# Reshaping a nanobody against a Nitrospira repeat protein

The starting design is a nanobody (VHH) of 121 residues, modelled against a largely helical surface of a tetratricopeptide repeat protein from Nitrospira. The target sequence may represent just one domain of that protein.

Target: MSVGSTGESVRPSPLPKEDWLVRLARLQALLTACPSDLLSRCELAALLETMDMYEEALIHWKVVIDLDANHLNAREGVVRCHQKTGLYPRSAG

Starting nanobody: QVQLVETGGGLVQPGGSLRLSCAASGFTFSSYVMGWARQVPGKGLEWVSYISKSGNTRYQDSVKGRFTISRDNAKSTVYLQMNSLKPEDTAVYYCATLQRPPGSLLLEISWGQGTQVTVSS

Structure prediction before any mutation:
């Protein structure tokens, strides 16, 4: 996980209410270590939705469904993310 | 490869204004969140603001009402208008984007080189 990019290494600040950068980094580290951790993947998908990153959230909700086809929260997440992308409640591209 | 180039930093007096620009290339700019972070001297990196591809904006509490993030997708450029600047806004400001590399489910953060903003009497 690379927060400081190639030219610079910096530590994250302590977590205020809006410190999504640290939460994203933590969740992605957990999923790198354990890709089948459904709880962390759902948390990542939900975080991405709160950031209006619906296409990225959809990717993770679909992974949850691939691992647990009857996962209700992930199925609802897919519906929300499709609606939010505005592309296809009608399947228009 | 993703490239982010910040401009517009400088020395400004308290209460002044400054506009940062970040020119982006190497990715489909309109499809990604763009944002600004800052490295305050002696402290860690903190997010300042971001703007989603749909235009939703978020701000750190300490800059809310004073800073405005915007994007021009035709120019692949994100801006940070900074008004009512205070000495605590002194920092190196970095443009950033979250991108998903090919073959990855996870996001990476790409950073620019940074531009210095100094607010001093």
């Amino acid at each position: 996980m690379s927060v400081g990019s190639t030219g610079e290494s910096v530590r994250p600040s302590p977590l205020p209410k809006e410190d999504w950068l640290v939460r994203l980094a933590r969740l992605q580290a957990l999923l790198t270590a354990c890709p089948s951790d459904l709880l962390s993947r759902c948390e990542l998908a939900a975080l991405l939705e709160t950031m209006d990153m619906y296409e990225e959230a959809l990717i993770h909700w679909k992974v949850v469904i691939d691992l647990d086809a009857n996962h209700l929260n992930a199925r609802e997440g897919v519906v929300r993310c499709h609606q939010k992308t505005g592309l296809y409640p009608r399947s228009a591209g | 490869q993703v490239q982010l180039v910040e401009t517009g930093g400088g020395l400004v007096q308290p209460g002044g204004s400054l506009r940062l620009s970040c020119a982006a290339s190497g990715f489909t700019f309109s499809s990604y969140v763009m944002g600004w972070a800052r490295q305050v001297p002696g402290k860690g990196l903190e997010w300042v603001s971001y703007i989603s591809k749909s235009g939703n904006t978020r701000y750190q509490d300490s800059v809310k009402g004073r800073f405005t993030i915007s994007r021009d997708n035709a120019k692949s450029t994100v801006y940070l208008q900074m008004n009512s600047l205070k000495p605590e806004d002194t920092a190196v400001y970095y443009c950033a984007t979250l991108q998903r590399p090919p073959g990855s489910l996870l996001l990476e953060i790409s950073w620019g080189q940074g531009t210095q903003v100094t607010v001093s009497s």

Residues are numbered sequentially along each chain, without an antibody numbering scheme. Every structure and binding effect described here is computed, not measured.

The nanobody's CDR1 rests Val33 on target Met53. In CDR2, Tyr50 meets target Met51, Lys53 forms a salt bridge with Glu55, and Arg58 hydrogen-bonds to the backbone of Thr50. CDR3 reaches the target's Trp20, Gln28, Met53, Ile59 and His60, while framework Trp47 and Trp111 lie against target Leu21.

All mutations are in the nanobody. Each mutant is built from and compared with the template, meaning the best design so far.

## 1. What happens with Y50W and L107R?

Tyr50 lies against target Met51, and Leu107 in CDR3 makes a backbone hydrogen bond to target Gln28. Predicted affinity decreases sharply, and the mutant cannot be placed reliably on the target. The bulkier ring or the new charge may be hard to accommodate, but no contacts are available to tell.

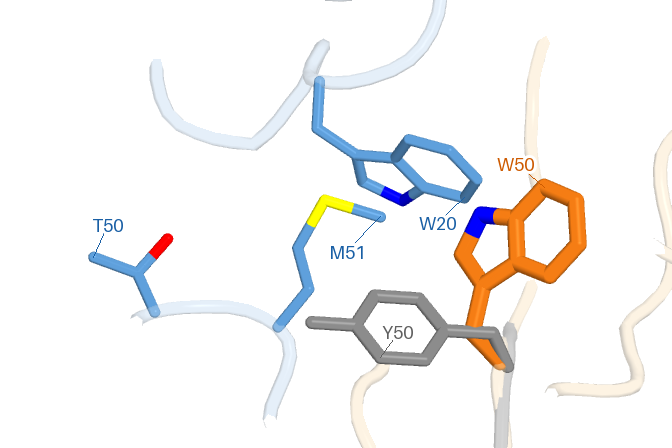
Y50W, with the mutant laid onto the earlier pose, shows the old side chain in gray, the new in orange, and target Trp20, Thr50 and Met51 in blue. Throughout, dashed lines are the polar contacts of just the one model drawn; the description keeps to bonds found in a majority of the models.

## 2. How does S52T fare?

Ser52 in CDR2 has no consistent target partner. Adding a methyl group leaves predicted affinity about level, so the template stays. Thr52 touches target Asp52 and Trp47 reaches target Asp19, but Arg58 loses its hydrogen bond. These small changes may cancel.

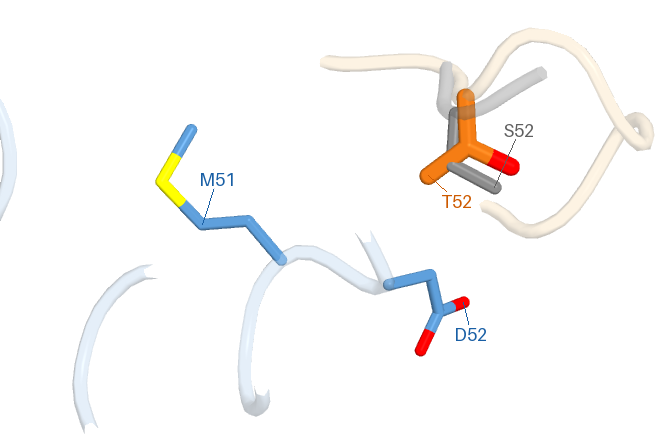
S52T is shown beside target Met51 and Asp52.

## 3. What do R58I and L98R do together?

Arg58 bonds to the target's Thr50 backbone, while Leu98 in CDR3 sits against target Trp20 and Met53. The mutant underperforms badly in silico and finds no dependable binding position. Burying a charge in that hydrophobic patch is a plausible cause, though R58I could contribute.

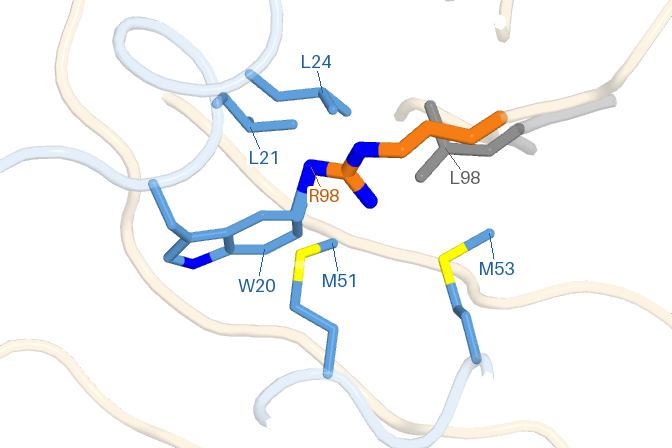
L98R is shown with target Trp20, Leu21, Leu24, Met51 and Met53.

## 4. What is the effect of V33F?

The short side chain of Val33 reaches only target Met53. With phenylalanine there, predicted affinity increases, and this mutant becomes the template. The ring keeps that contact and extends to target Trp20 and Met51, while Ser52 settles against target Asp52. A larger nonpolar side chain probably covers hydrophobic surface that valine leaves open.

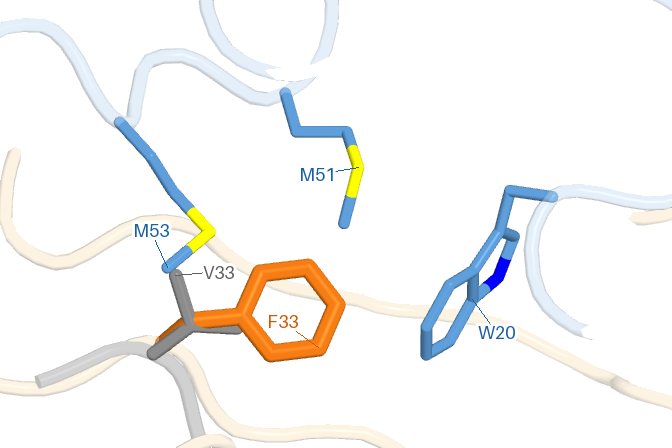
V33F is shown with target Trp20, Met51 and Met53.

## 5. How does pairing S54L with L106F turn out?

Ser54 in CDR2 makes no lasting contact, and Leu106 in CDR3 touches target Gln28. The mutant outperforms the template in silico, so both mutations are carried forward.

Leu54 meets the target's Asp52, Leu87 and Tyr88, and Phe106 spreads across its Gln28, Leu31, Leu44 and His60. Lys53 also gains target Tyr88, although Asn56 loses some contact with Asp52. Both new side chains appear to bury more nonpolar surface, but their shares of the gain cannot be separated.

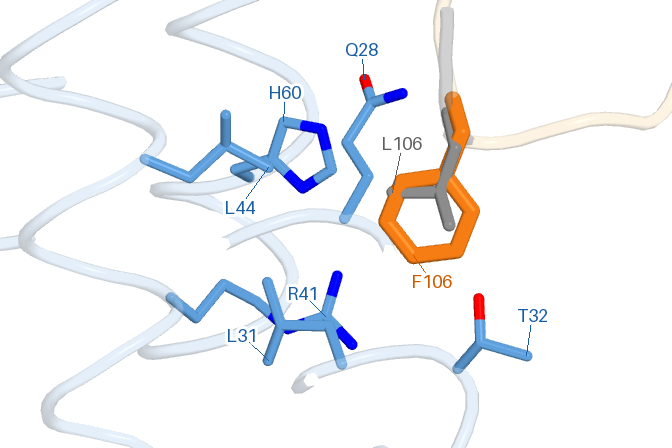
L106F is shown among target Gln28, Leu31, Leu44 and His60.

## 6. What follows from F33M?

Phe33 spans the target's Trp20, Met51 and Met53. Methionine performs about equally in silico, and the template keeps phenylalanine. Met33 retains only target Trp20, and the Lys53 salt bridge disappears. Reaching that tryptophan, which valine does not do, may matter more than being aromatic.

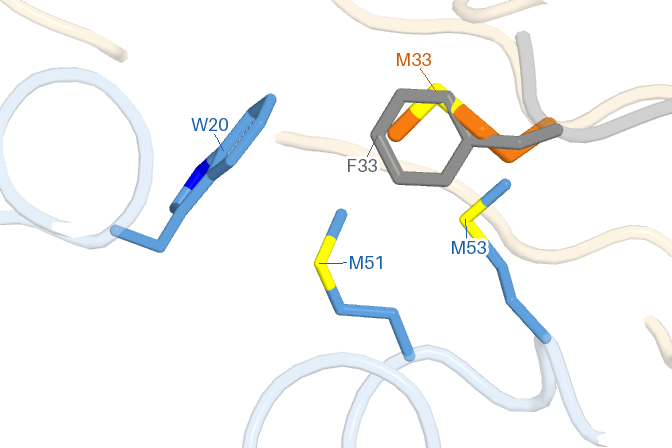
F33M is shown with target Trp20, Met51 and Met53.

## 7. Where do S52E and L105W lead?

In this template Ser52 hydrogen-bonds to target Asp52, and Leu105 in CDR3 makes a backbone hydrogen bond to target His60. The result is a large decrease in predicted affinity.

The nanobody shifts. Trp105 lies along target Gln28, Leu31, Thr32 and His60, and new salt bridges form, but Glu52 has no stable partner and both Leu54 and Asn56 lose their contacts with target Asp52. Repulsion between glutamate and aspartate could be responsible, as could the tryptophan's bulk.

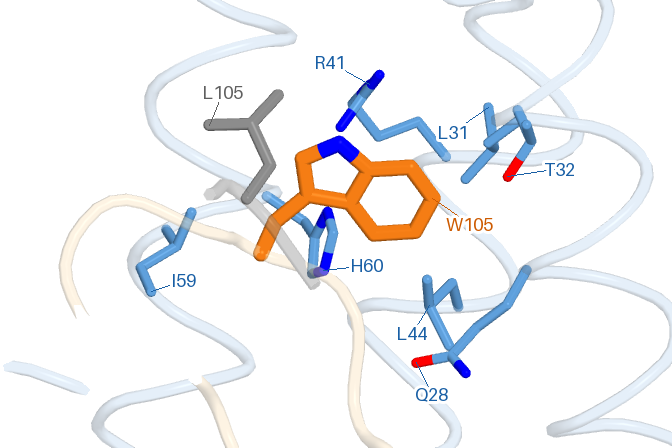
L105W is shown with target Gln28, Leu31, Thr32 and His60.

## 8. What comes of L98M?

Leu98 now touches the target's Trp20, Leu24 and Met53. Predicted affinity hardly moves, and leucine stays. Met98 keeps target Trp20 and Met53 but misses Leu24, and Phe33 slips off Met53. The site seems to accept either medium-sized hydrophobic residue.

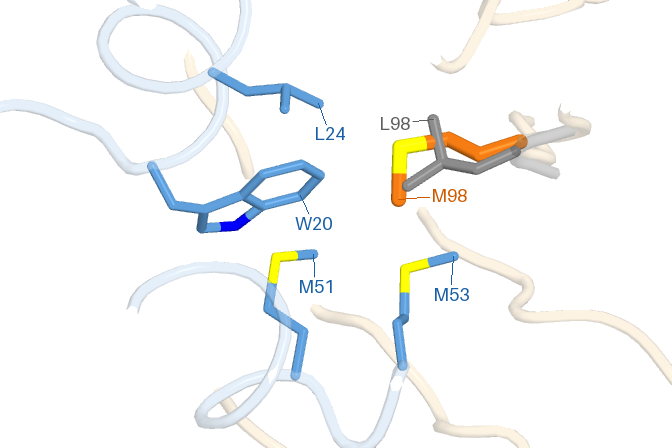
L98M is shown with target Trp20, Leu24, Met51 and Met53.

## 9. How do S31M and R100W perform?

Ser31 in CDR1 only grazes target Ser91, while Arg100 in CDR3 leans on target Ile59. Together the mutations underperform by a wide margin in silico. Met31 finds target Tyr88, Trp100 contacts Glu56 instead of Ile59, and Phe33 loses Met53. Removing a positive charge near the target's acidic Glu56 may be costly, though neither mutation is tested alone.

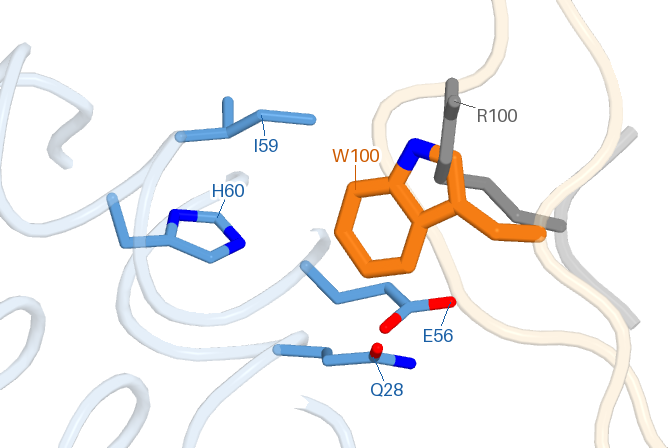
R100W, with the old binder laid onto the new pose, is shown near target Glu56, Ile59 and His60.

## 10. What results from Y50F with L107F?

Tyr50 contacts target Trp20 and Met51. Leu107 rests against target Leu24 and Met53 and makes its backbone bond to Gln28. Predicted affinity decreases steeply.

Phe50 keeps tyrosine's partners. Phe107 retains the bond and Met53 but trades target Leu24 for Leu48 and Glu56, while Arg100 leaves Ile59. The larger ring may disturb CDR3, although the missing tyrosine hydroxyl could also count.

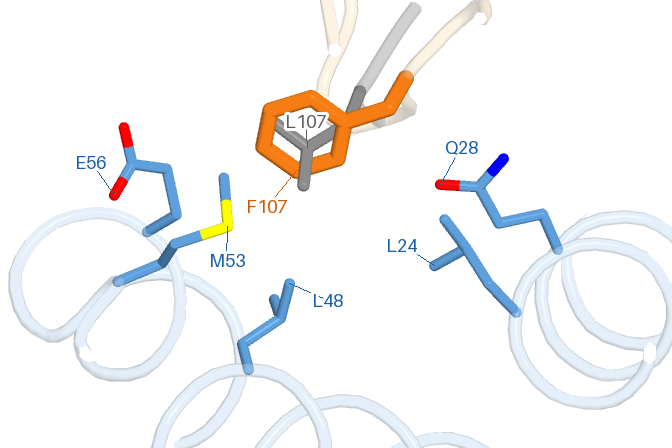
L107F is shown with target Leu24, Gln28, Leu48, Met53 and Glu56.

## 11. What about Y50F with R100F?

This mutant alters Tyr50, beside target Trp20 and Met51, and Arg100, beside target Ile59. In silico it underperforms severely. Phe50 adds target Leu15 and Phe100 adds Glu56, while Leu54 loses Leu87. These contacts do not explain so large a drop. Both mutations remove polar groups, and either loss might matter.

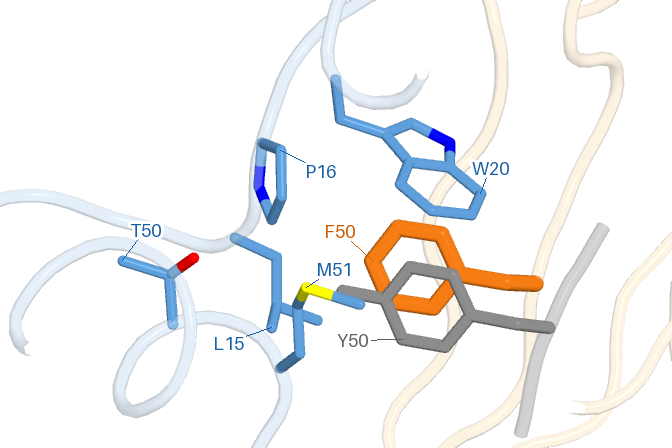
Y50F is shown with target Leu15, Trp20 and Met51.

## 12. What happens on combining F33V and F106L?

Both mutations restore starting residues. Phe33 covers target Trp20, Met51 and Met53, and Phe106 covers target Gln28, Leu31, Leu44 and His60. Predicted affinity decreases. Val33 holds only Met53, Leu106 only Gln28, and the Lys53 salt bridge breaks. The smaller side chains probably leave both patches underfilled, and keeping Leu54 does not make up for it.

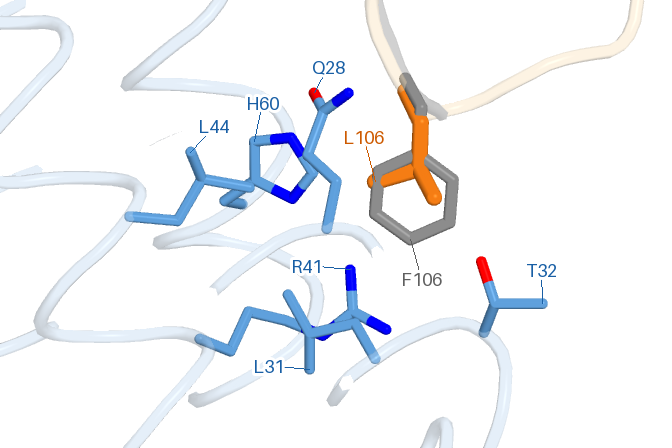
F106L is shown among target Gln28, Leu31, Leu44 and His60.

## 13. How does L54I compare?

Leu54 nestles against the target's Asp52, Leu87 and Tyr88. Its isomer gives essentially the same predicted affinity, so the template is unchanged. Ile54 keeps Asp52 and Tyr88 but misses Leu87, suggesting that nonpolar bulk matters more here than exact branching.

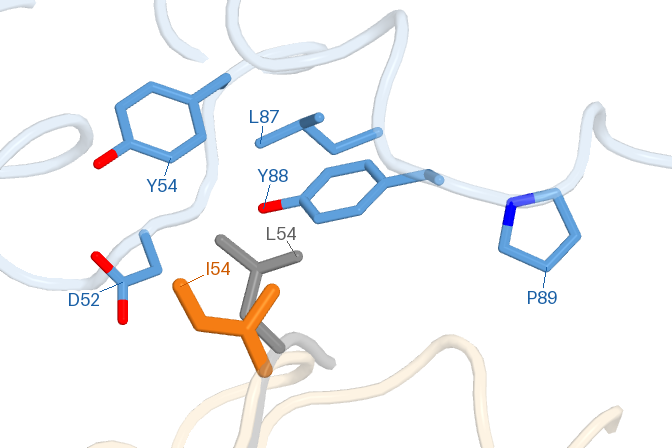
L54I is shown with target Asp52, Leu87 and Tyr88.

## 14. What do S30A and F33M bring?

Ser30 in CDR1 brushes target Pro89, Arg90 and Ser91, while Phe33 sits on the patch around target Trp20. The mutant roughly ties with the template in silico and is not adopted. Ala30 has no regular partner, Met33 again touches only Trp20, and Trp47 gains a hydrogen bond to the target's Glu18 backbone. The serine hydroxyl appears dispensable.

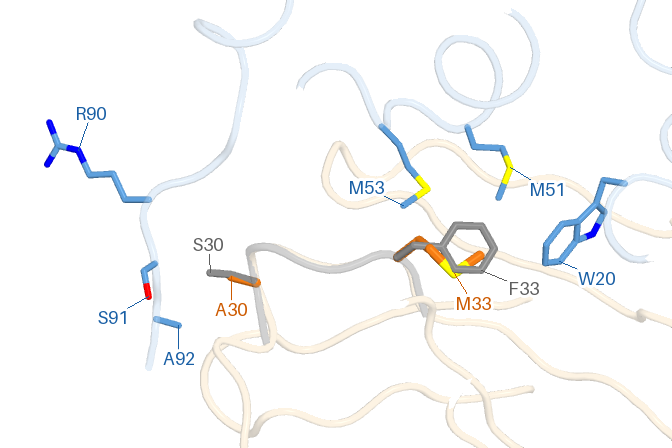
S30A and F33M are shown with target Trp20, Met51, Met53, Arg90 and Ser91.

## 15. What is the outcome of N56T and L107P?

Asn56 in CDR2 hydrogen-bonds to target Asp52, and Leu107 engages target Leu24, Met53 and Gln28. A large decrease in predicted affinity follows.

Thr56 preserves its bond, and Pro107 keeps Gln28 and Met53 but loses Leu24. Phe33 also leaves Met53, and the Lys53 salt bridge is gone. Proline's short, rigid ring may misshape CDR3, though N56T cannot be cleared.

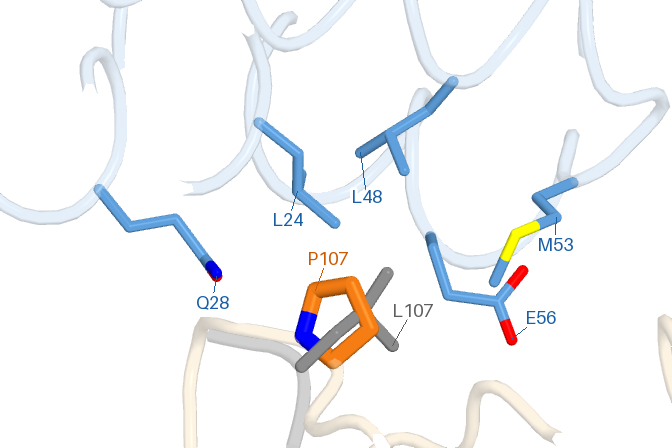
L107P is shown with target Leu24, Gln28 and Met53.

## 16. And if L107P accompanies S52R?

Ser52 bonds to target Asp52, and Leu107 again starts against target Leu24, Met53 and Gln28. This pair heavily underperforms in silico.

The nanobody moves, and Pro107 keeps its Gln28 bond but exchanges Leu24 and Met53 for target His60. Arg52 bonds to the backbone of target Asp52 without forming a salt bridge, while Leu54 loses Asp52 and Leu87. Proline is again suspect, but the long arginine may also crowd CDR2.

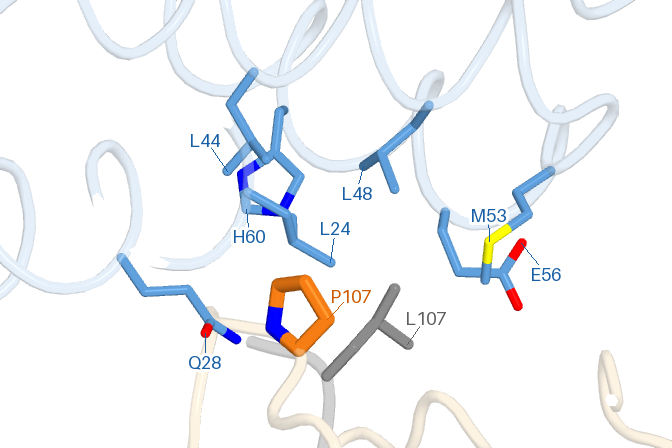
L107P is shown with target Leu24, Gln28, Met53 and His60.

## 17. How do L54S and F106I play out?

Leu54 contacts target Asp52, Leu87 and Tyr88, and Phe106 lies among target Gln28, Leu31, Leu44 and His60. Predicted affinity decreases greatly.

In the altered pose, Ser54 makes no firm contact, Ile106 reaches only Gln28, and Leu105 loses its bond to His60. Arg100 gains a salt bridge with target Glu56, but this apparently cannot offset shrinking both hydrophobic anchors.

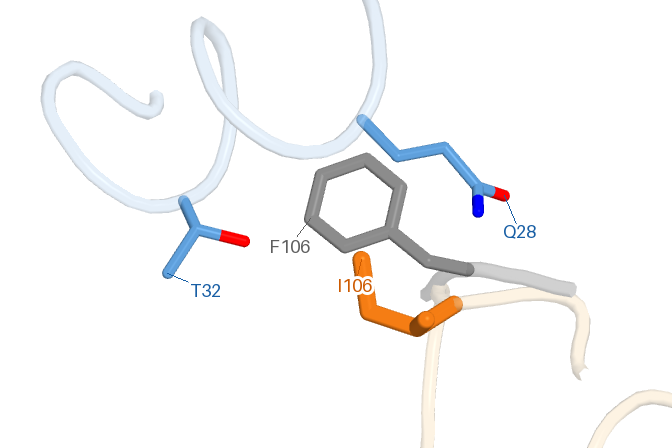
F106I, with the old binder laid onto the new pose, is shown near target Gln28 and Thr32.

## 18. What does R58K do?

In the present template, Arg58 only skims target Thr50. Lysine leaves predicted affinity much as it is, and arginine is retained. Lys58 finds no steady partner, and Phe33 loses target Met53. The swap conserves charge at a peripheral position, which probably explains the tolerance.

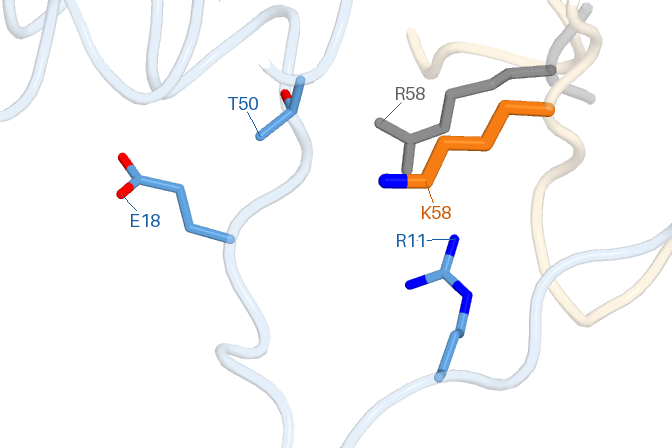
R58K is shown with target Arg11, Glu18 and Thr50.

## 19. How do L54I and R58K behave together?

Leu54 touches target Asp52, Leu87 and Tyr88, and Arg58 lightly meets target Thr50. The mutant matches the template in silico without displacing it. Both new residues keep those partners, and Asn56 adds contact with target Asp52. These conservative changes seem as neutral together as apart.

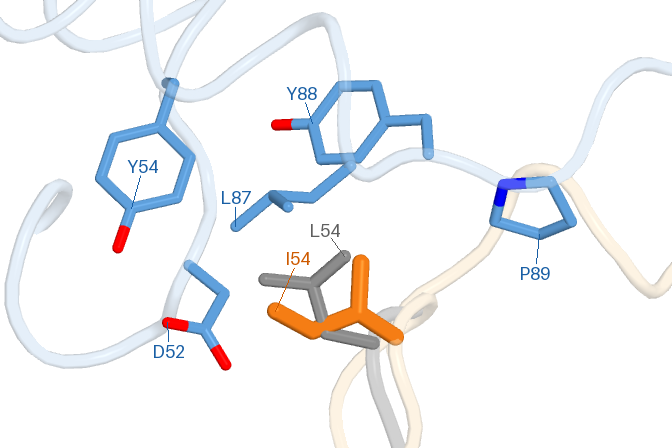
L54I is shown with target Asp52, Leu87 and Tyr88.

## What the target wants from a binder

The best design is mutant 5, carrying V33F, S54L and L106F. It far outperforms the starting nanobody in silico, and its interface is modelled with confidence.

Final nanobody: QVQLVETGGGLVQPGGSLRLSCAASGFTFSSYFMGWARQVPGKGLEWVSYISKLGNTRYQDSVKGRFTISRDNAKSTVYLQMNSLKPEDTAVYYCATLQRPPGSLFLEISWGQGTQVTVSS

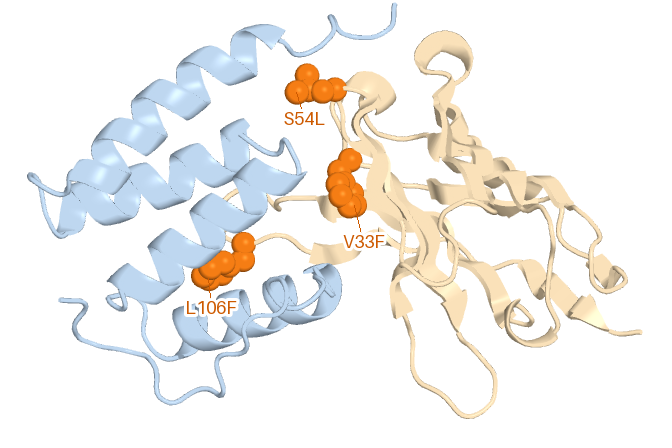
The final complex shows the target in pale blue, the nanobody in pale orange and the side chains that differ from the start as orange spheres.

The predictions favor well-fitted hydrophobic side chains on three target patches. Around the target's Trp20, Leu24, Met51 and Met53, the binder does best with phenylalanine or methionine at 33 and leucine or methionine at 98, alongside Tyr50 and Leu107. The target's Gln28, Leu31, Leu44 and His60 suit phenylalanine at 106, and its Leu87 and Tyr88 suit leucine or isoleucine at 54.

Polar contacts surround these patches. The binder's small Ser52 and Asn56 hydrogen-bond to target Asp52, its Lys53 and Asp61 pair with target Glu55 and Lys17, and the backbones of its Leu105 and Leu107 bond to target His60 and Gln28. Binder positions 30 and 58 tolerate conservative changes.

The predictions disfavor shrinking the hydrophobic anchors. They also argue against charged residues at 52 or 98, tryptophan at 105, aromatics in place of Arg100, and replacing Tyr50 or Leu107. All these warnings come from paired mutations, so the blame on any one position remains uncertain.